The target is a DUF86 domain-containing protein from the Asgard group.

Target sequence: MSDSELKSRVLFLQEALRKLGEIALAKKEDFLAKYTLRDSALRNFQVVIECLTDIGNYMLRRGKQKTPETRAEVFQLLCRAGHLPAELENDLVEMARFRNLHVHTYSAVNLSYMCETLQRRLTFLKKVAALITRVCSSRP

Starting nanobody (both chains are numbered sequentially): QVQLVESGGALVQPGGSLRLSCAASGFSIEFSIVRWYRQAPGKEREWVAGMADEAGLTSYEDSVKGRFTISRDDARNTVYLQMNSLKPEDTAVYYCNVDSAYDYWGQGTQVTVSS

Co-folded model of the target and the binder:
């Protein structure tokens, strides 16, 4: 990944986080009623995770670290190399292994749970994004 | 001790202004979505305003748009609600909410708009 491609990934990351912020500010009733809000939230969470992984790979390659074999290993290596706080390692690995929320279950309880966890997941991702972009701007 | 404490509620005349504050302690509001709610007597609590971050992404309930402004100072760990052109229907207890690792609520501050 070139420096130009890295800059593009950071912009995509920032845009996806902005869209998630807009969805999180929507009323719970609108989130529960509108599948387009739910589908957009899921897509943008995936985009965020993909961008963080791509940026993480760039940082590991620039730092001449071992080539990771899995998405989870990217974040493990970043933490162990000191690029991200060690205390976040378990949460980052869980994030990277997460594939889907169970959004195909249309019970009000499952959709309400998705709405309630949106802000907590977004808060964590914004924190990680701030850390990774700050470190990425610095030379090793 | 983790808490949110609202302040600034008062009795004001119609057309008046108030600024509410919500001070967080024991946790940081940085990266969190912050919101104001209100509850009038005999009514359910309703959402008033929300703010996603210091960059200024905000949303407002239709009846307060243009009159109320939510803001935040993450360095002071405080959320604000500037309320202008107050009306009797704005009379309520106003609550601050911060949703981060946990869902935090304050005890509320009373705003009364009366001629």
């Amino acid at each position: 990944m070139s420096d130009s491609e890295l800059k593009s990934r950071v912009l995509f990351l920032q845009e996806a986080l902005r869209k998630l912020g807009e969805i999180a500010l929507a009323k719970k009733e609108d989130f529960l009623a509108k599948y387009t809000l739910r589908d957009s939230a899921l897509r943008n969470f995936q985009v965020v995770i993909e961008c963080l992984t791509d940026i993480g790979n760039y940082m590991l390659r620039r730092g001449k670290q071992k080539t990771p074999e899995t998405r989870a290993e990217v974040f493990q290596l970043l933490c162990r190399a000191g690029h991200l706080p060690a205390e976040l390692e378990n949460d980052l690995v869980e994030m990277a292994r997460f594939r889907n929320l169970h959004v195909h279950t249309y019970s009000a309880v499952n959709l309400s749970y998705m709405c309630e966890t949106l802000q907590r997941r977004l808060t964590f991702l914004k924190k990680v994004a701030a850390l990774i972009t700050r470190v990425c701007s610095s030379r090793p | 001790q983790v808490q949110l404490v609202e302040s600034g509620g008062a009795l004001v005349q119609p057309g008046g202004s108030l600024r509410l504050s919500c001070a967080a302690s024991g946790f940081s509001i940085e990266f969190s979505i912050v919101r104001w709610y209100r509850q009038a007597p005999g009514k359910e609590r309703e959402w008033v305003a929300g703010m996603a971050d210091e960059a200024g992404l905000t949303s407002y309930e239709d009846s307060v748009k243009g009159r109320f402004t939510i803001s935040r100072d993450d360095a002071r760990n405080t959320v604000y609600l500037q309320m202008n052109s107050l009306k009797p229907e704005d009379t309520a207890v106003y609550y601050c909410n911060v949703d981060s690792a946990y869902d935090y609520w304050g005890q509320g501050t009373q705003v009364t708009v009366s001629s």

All structures and effects described here are computational predictions, judged at the binding interface, and none is measured.

The first step, p.Ser100Asp, changes a CDR3 serine that grazes the target's Arg120 and Thr123. Predicted binding is essentially unchanged. The aspartate forms a salt bridge with target Lys127, but an exposed ion pair may only repay the cost of shedding water. The starting design remains the reference.

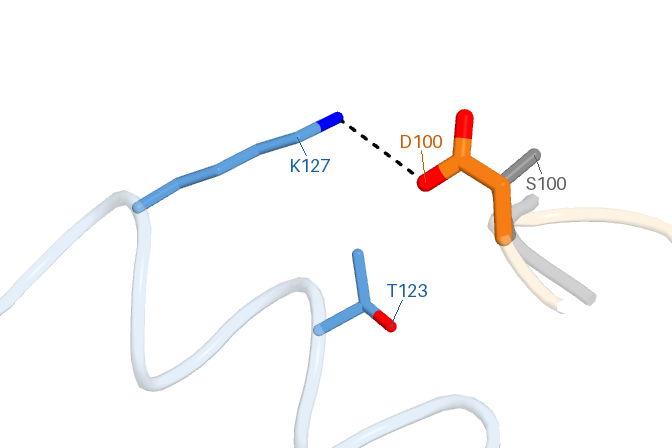
Position 100 in p.Ser100Asp, with the old side chain gray, the new one orange, and target Thr123 and Lys127 blue. These views use one predicted model apiece and draw its polar contacts as dashes; the discussion ignores those that don't recur across predictions.

In CDR1, p.Phe31Thr replaces a ring that lies against target Lys126, Lys127 and Ala130. The variant is expected to be a far weaker binder, with no reliable placement on the target. Threonine is probably too short to cover the alanine and the hydrocarbon stems of the lysines.

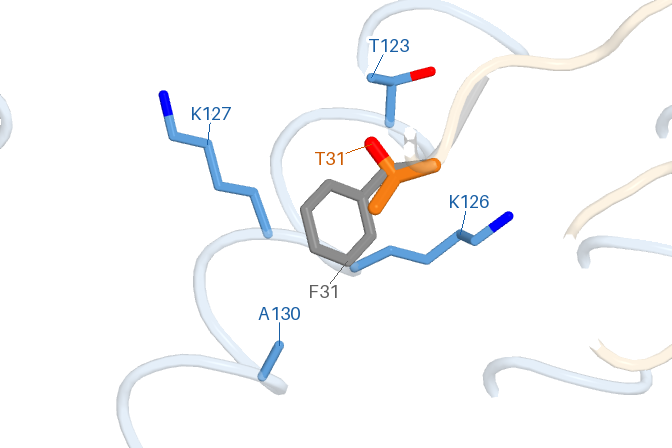
The p.Phe31Thr variant laid onto the earlier pose, with target Thr123, Lys126, Lys127 and Ala130.

Next, p.Tyr102Gln alters a CDR3 residue with no consistent target contact. The mutation is computed to be neutral and is not kept. The glutamine just reaches target Arg120, while framework Trp47 loses its packing on target Lys27; neither seems to matter much.

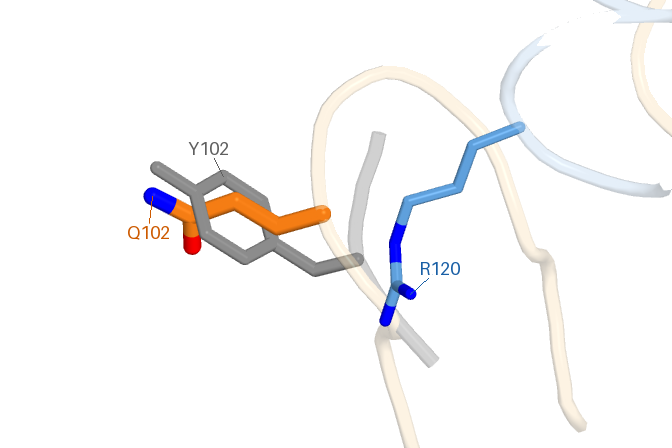
The p.Tyr102Gln mutation near target Arg120.

With p.Leu57His, the change falls on a CDR2 leucine resting on target Gly21 and Glu22. Predicted binding is much weaker, and the complex becomes uncertain. Glycine leaves the helix surface open, and a nonpolar leucine plausibly fits there better than a polar ring.

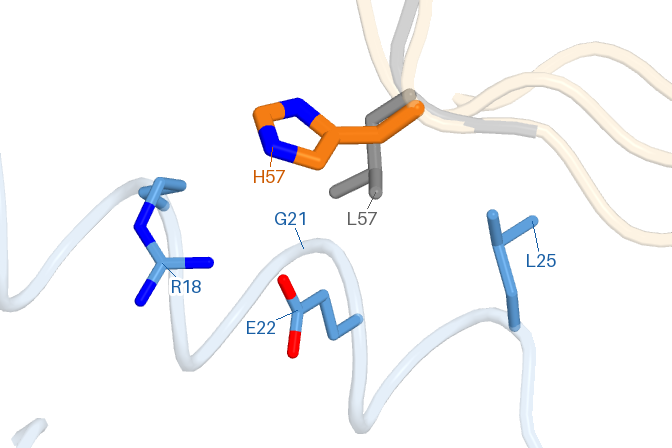
The p.Leu57His mutation with target Arg18, Gly21, Glu22 and Leu25.

Also in CDR2, p.Met51Trp enlarges a residue that only brushes target Leu25. It underperforms badly in silico, giving no dependable pose. So slight a contact does not explain this, though the indole may disturb the nanobody's own packing.

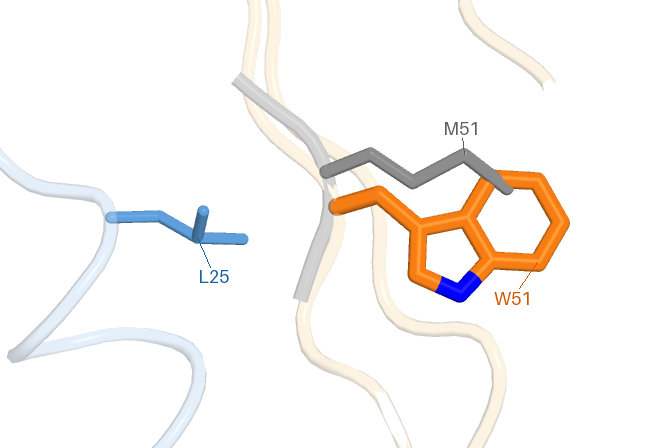
The p.Met51Trp mutation near target Leu25.

The combination p.Ser32Gly + p.Ile33Trp + p.Ala101Ile spans CDR1 and CDR3. Ile33 packs against target Ala24 and Gln119, while Ser32 and Ala101 lightly touch target Thr123 and Arg120, respectively. The set is computed to be highly unfavorable, and no convincing complex emerges. Crowding by tryptophan or isoleucine and a looser loop from glycine are all plausible, but cannot be separated.

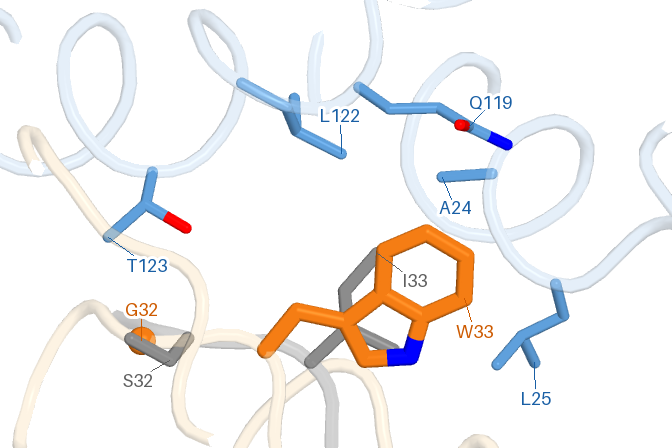
The p.Ile33Trp and p.Ser32Gly mutations with target Ala24, Leu25, Gln119, Leu122 and Thr123.

Then p.Gly50Asp adds a side chain where CDR2 just meets target Leu25. This is expected to reduce affinity sharply, and the binding mode is no longer well defined. There may be no room for a side chain here, and burying a charge beside leucine would add to the cost.

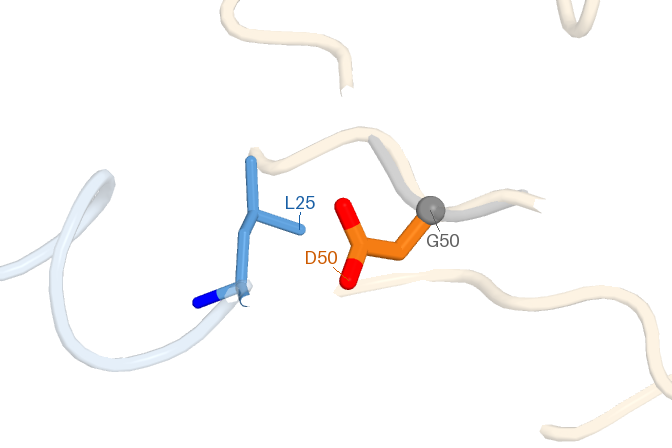
The p.Gly50Asp variant laid onto the earlier pose, beside target Leu25.

Taken alone, p.Ser32Gln lengthens the CDR1 serine that skims target Thr123. Predicted binding is far weaker, with no trustworthy pose. The contact itself offers little explanation; perhaps serine suits a confined spot or helps shape the loop.

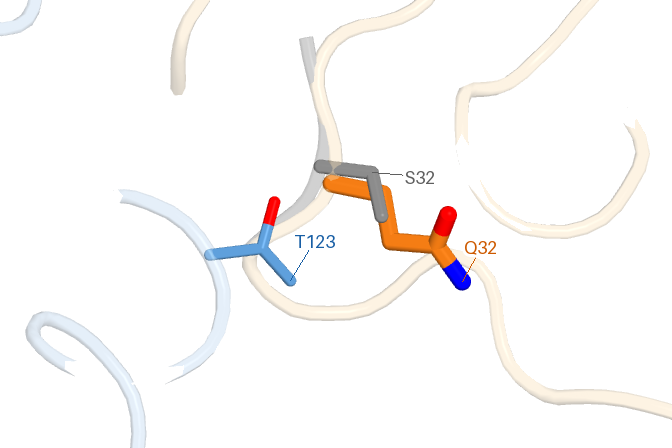
The p.Ser32Gln mutation near target Thr123.

In CDR3, p.Asp99Thr removes a charge that sits against target Gln119. The mutation is expected to enhance affinity and becomes the reference. Thr99 packs on both Gln119 and Arg120, and its backbone hydrogen-bonds to target Thr123. Binder Asp103 gains a salt bridge with Arg120, although Trp47 loses its contact with target Lys27. A neutral, branched residue probably settles against this helix more easily than a carboxylate.

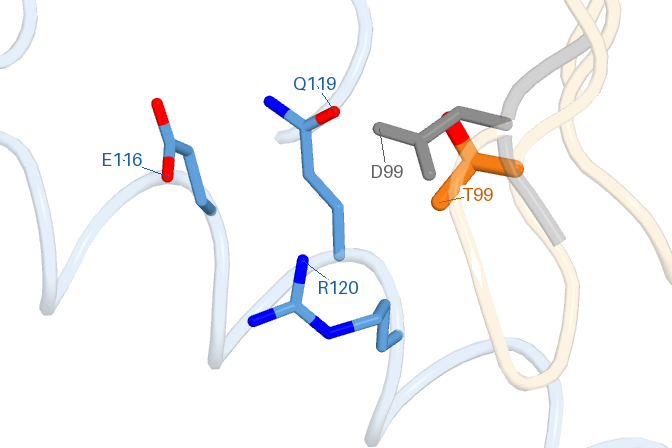
The p.Asp99Thr mutation with target Glu116, Gln119 and Arg120.

The following step is p.Arg35Lys + p.Asp53Asn + p.Leu57Arg. Arg35 hydrogen-bonds to the target's Ala24 backbone and to Gln119, Asp53 grazes target Lys126, and Leu57 covers target Gly21 and Glu22. The variant falls far below the reference in silico and cannot be placed reliably. Lysine may fail to bridge the two helices as arginine does, and the other changes add net positive charge near target Arg18 and Lys126, but no one mutation can be blamed.

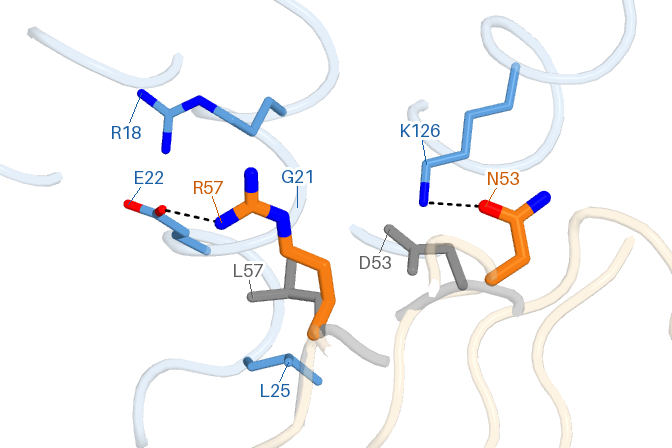
The p.Leu57Arg and p.Asp53Asn mutations with target Arg18, Gly21, Glu22, Leu25 and Lys126.

Back in CDR3, p.Ala101Gly trims a methyl group from a residue in marginal contact with target Arg120. Predicted binding holds level, so the reference stays. Glycine only skims Arg120 and Thr123, suggesting that the methyl contributes little.

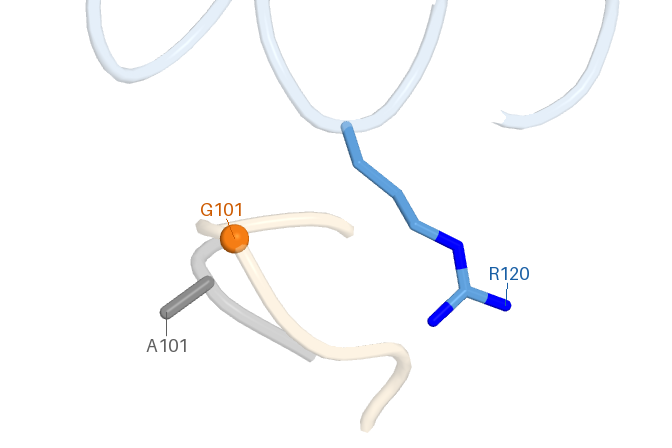
The p.Ala101Gly mutation near target Arg120.

With p.Gly50Phe, an aromatic ring replaces the glycine at the edge of target Leu25. The result is computed to be strongly unfavorable, without a credible pose. Since a hydrophobic residue fares as poorly as aspartate, the likely problem is space, or a backbone shape that needs glycine.

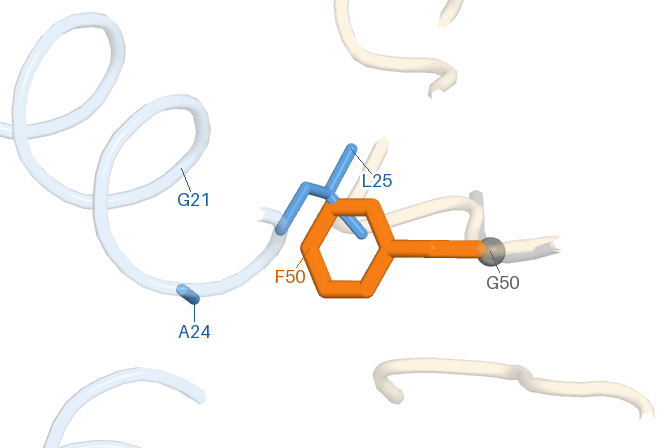
The p.Gly50Phe variant laid onto the earlier pose, with target Gly21, Ala24 and Leu25.

Nearby, p.Ala52Val enlarges a CDR2 residue that packs on target Gly21 and Leu25 and hydrogen-bonds through its backbone to target Lys126. Predicted binding is stronger, and this is the new reference. Valine keeps the packing and extends it to Lys126, while binder Ile33 gains contact with target Thr123. The backbone hydrogen bonds from positions 52 and 99 drop out, so better filling of the space between the helices probably outweighs them.

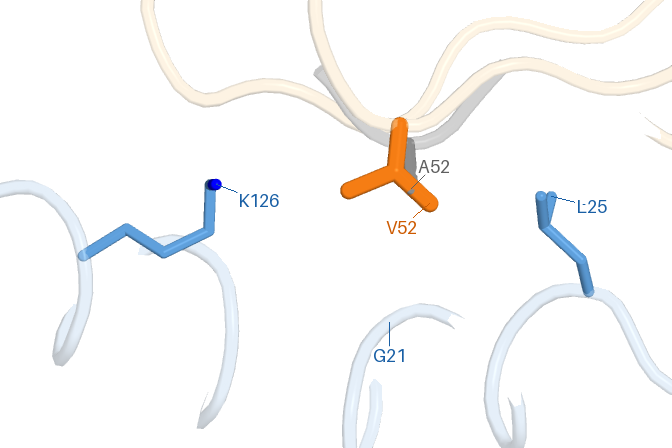
The p.Ala52Val mutation with target Gly21, Leu25 and Lys126.

Now p.Ser100Gln revisits the serine lying lightly on target Arg120 and Thr123. It performs about the same in silico and is set aside. Glutamine makes the same faint contacts, consistent with a tolerant, exposed position.

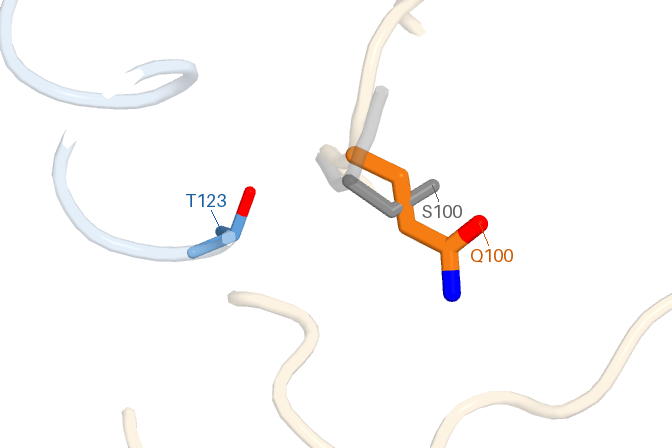
The p.Ser100Gln mutation near target Thr123.

In p.Phe31Trp + p.Gly50Leu + p.Thr99Ala, all three CDRs change. Phe31 covers target Lys126, Lys127 and Ala130, Gly50 borders target Leu25, and Thr99 packs on target Gln119. The variant is expected to be a much weaker binder, and its position on the target is unresolved. The earlier results at Gly50 make the leucine a suspect, but the larger ring and shortened residue 99 are not tested separately.

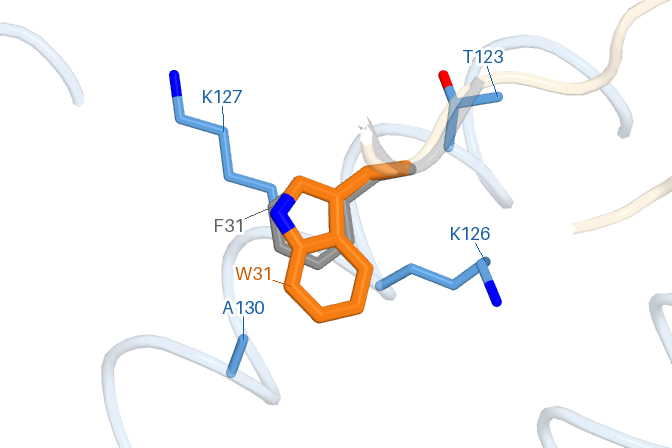
The variant carrying p.Phe31Trp laid onto the earlier pose, with target Thr123, Lys126, Lys127 and Ala130.

The step p.Ala55Pro + p.Thr58Phe + p.Ser100Gln involves an alanine with no regular target contact, a threonine grazing target Leu25, and the serine near target Arg120 and Thr123. It outperforms the reference in silico and is kept. Pro55 stays clear of the target and Phe58 only brushes Leu25, but Gln100 now packs on Thr123. Binder Phe31 adds packing and a backbone hydrogen bond to Thr123, Ile33 moves from Thr123 to target Leu122, and binder Ser59 lets go of Leu25. Because p.Ser100Gln alone is neutral, the CDR2 mutations probably contribute, perhaps by shaping the loop, though their individual roles are unknown.

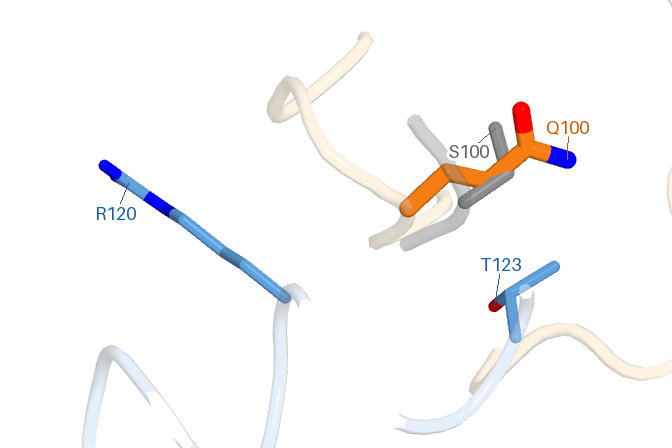
The p.Ser100Gln mutation from this combination, with target Arg120 and Thr123.

The best design is therefore p.Ala52Val + p.Ala55Pro + p.Thr58Phe + p.Asp99Thr + p.Ser100Gln. Its modelled interface is confident, and its predicted binding is far stronger than that of the starting nanobody.

Final sequence: QVQLVESGGALVQPGGSLRLSCAASGFSIEFSIVRWYRQAPGKEREWVAGMVDEPGLFSYEDSVKGRFTISRDDARNTVYLQMNSLKPEDTAVYYCNVTQAYDYWGQGTQVTVSS

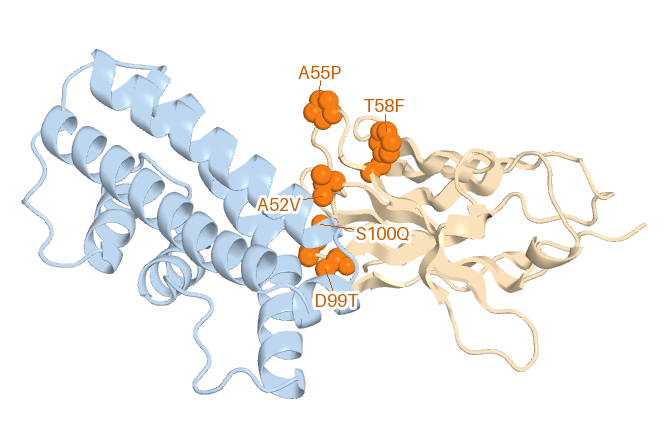
The final complex, with the target pale blue, the binder pale orange, and side chains that differ from the start as orange spheres.

The predictions favor a binder that fits closely across two target helices. Along the helix from Gln119 to Ala130, they favor an aromatic Phe31 over Lys126, Lys127 and Ala130, an aliphatic Ile33 against Gln119 and Leu122, and a neutral Thr99 against Gln119 and Arg120. On the other helix, they favor a compact hydrophobic Val52 over Gly21 and Leu25, and Leu57 against Arg18 and Glu22. In the final model, binder Arg35 links the helices by hydrogen bonds and Trp47 rests on target Lys27. Acidic binder residues meet the target's positive charges, Asp53 and Glu54 pairing with Lys126 and Asp103 with Arg120, though an added salt bridge at position 100 brings no predicted gain.

Binder positions 100 to 102 tolerate the single mutations tried, and Pro55 and Phe58 are supported only in combination with Gln100. The predictions argue against adding a side chain at Gly50, enlarging Ser32 or Met51, and putting polar residues in place of Phe31 or Leu57. Even a light contact can mark a position with little tolerance for change.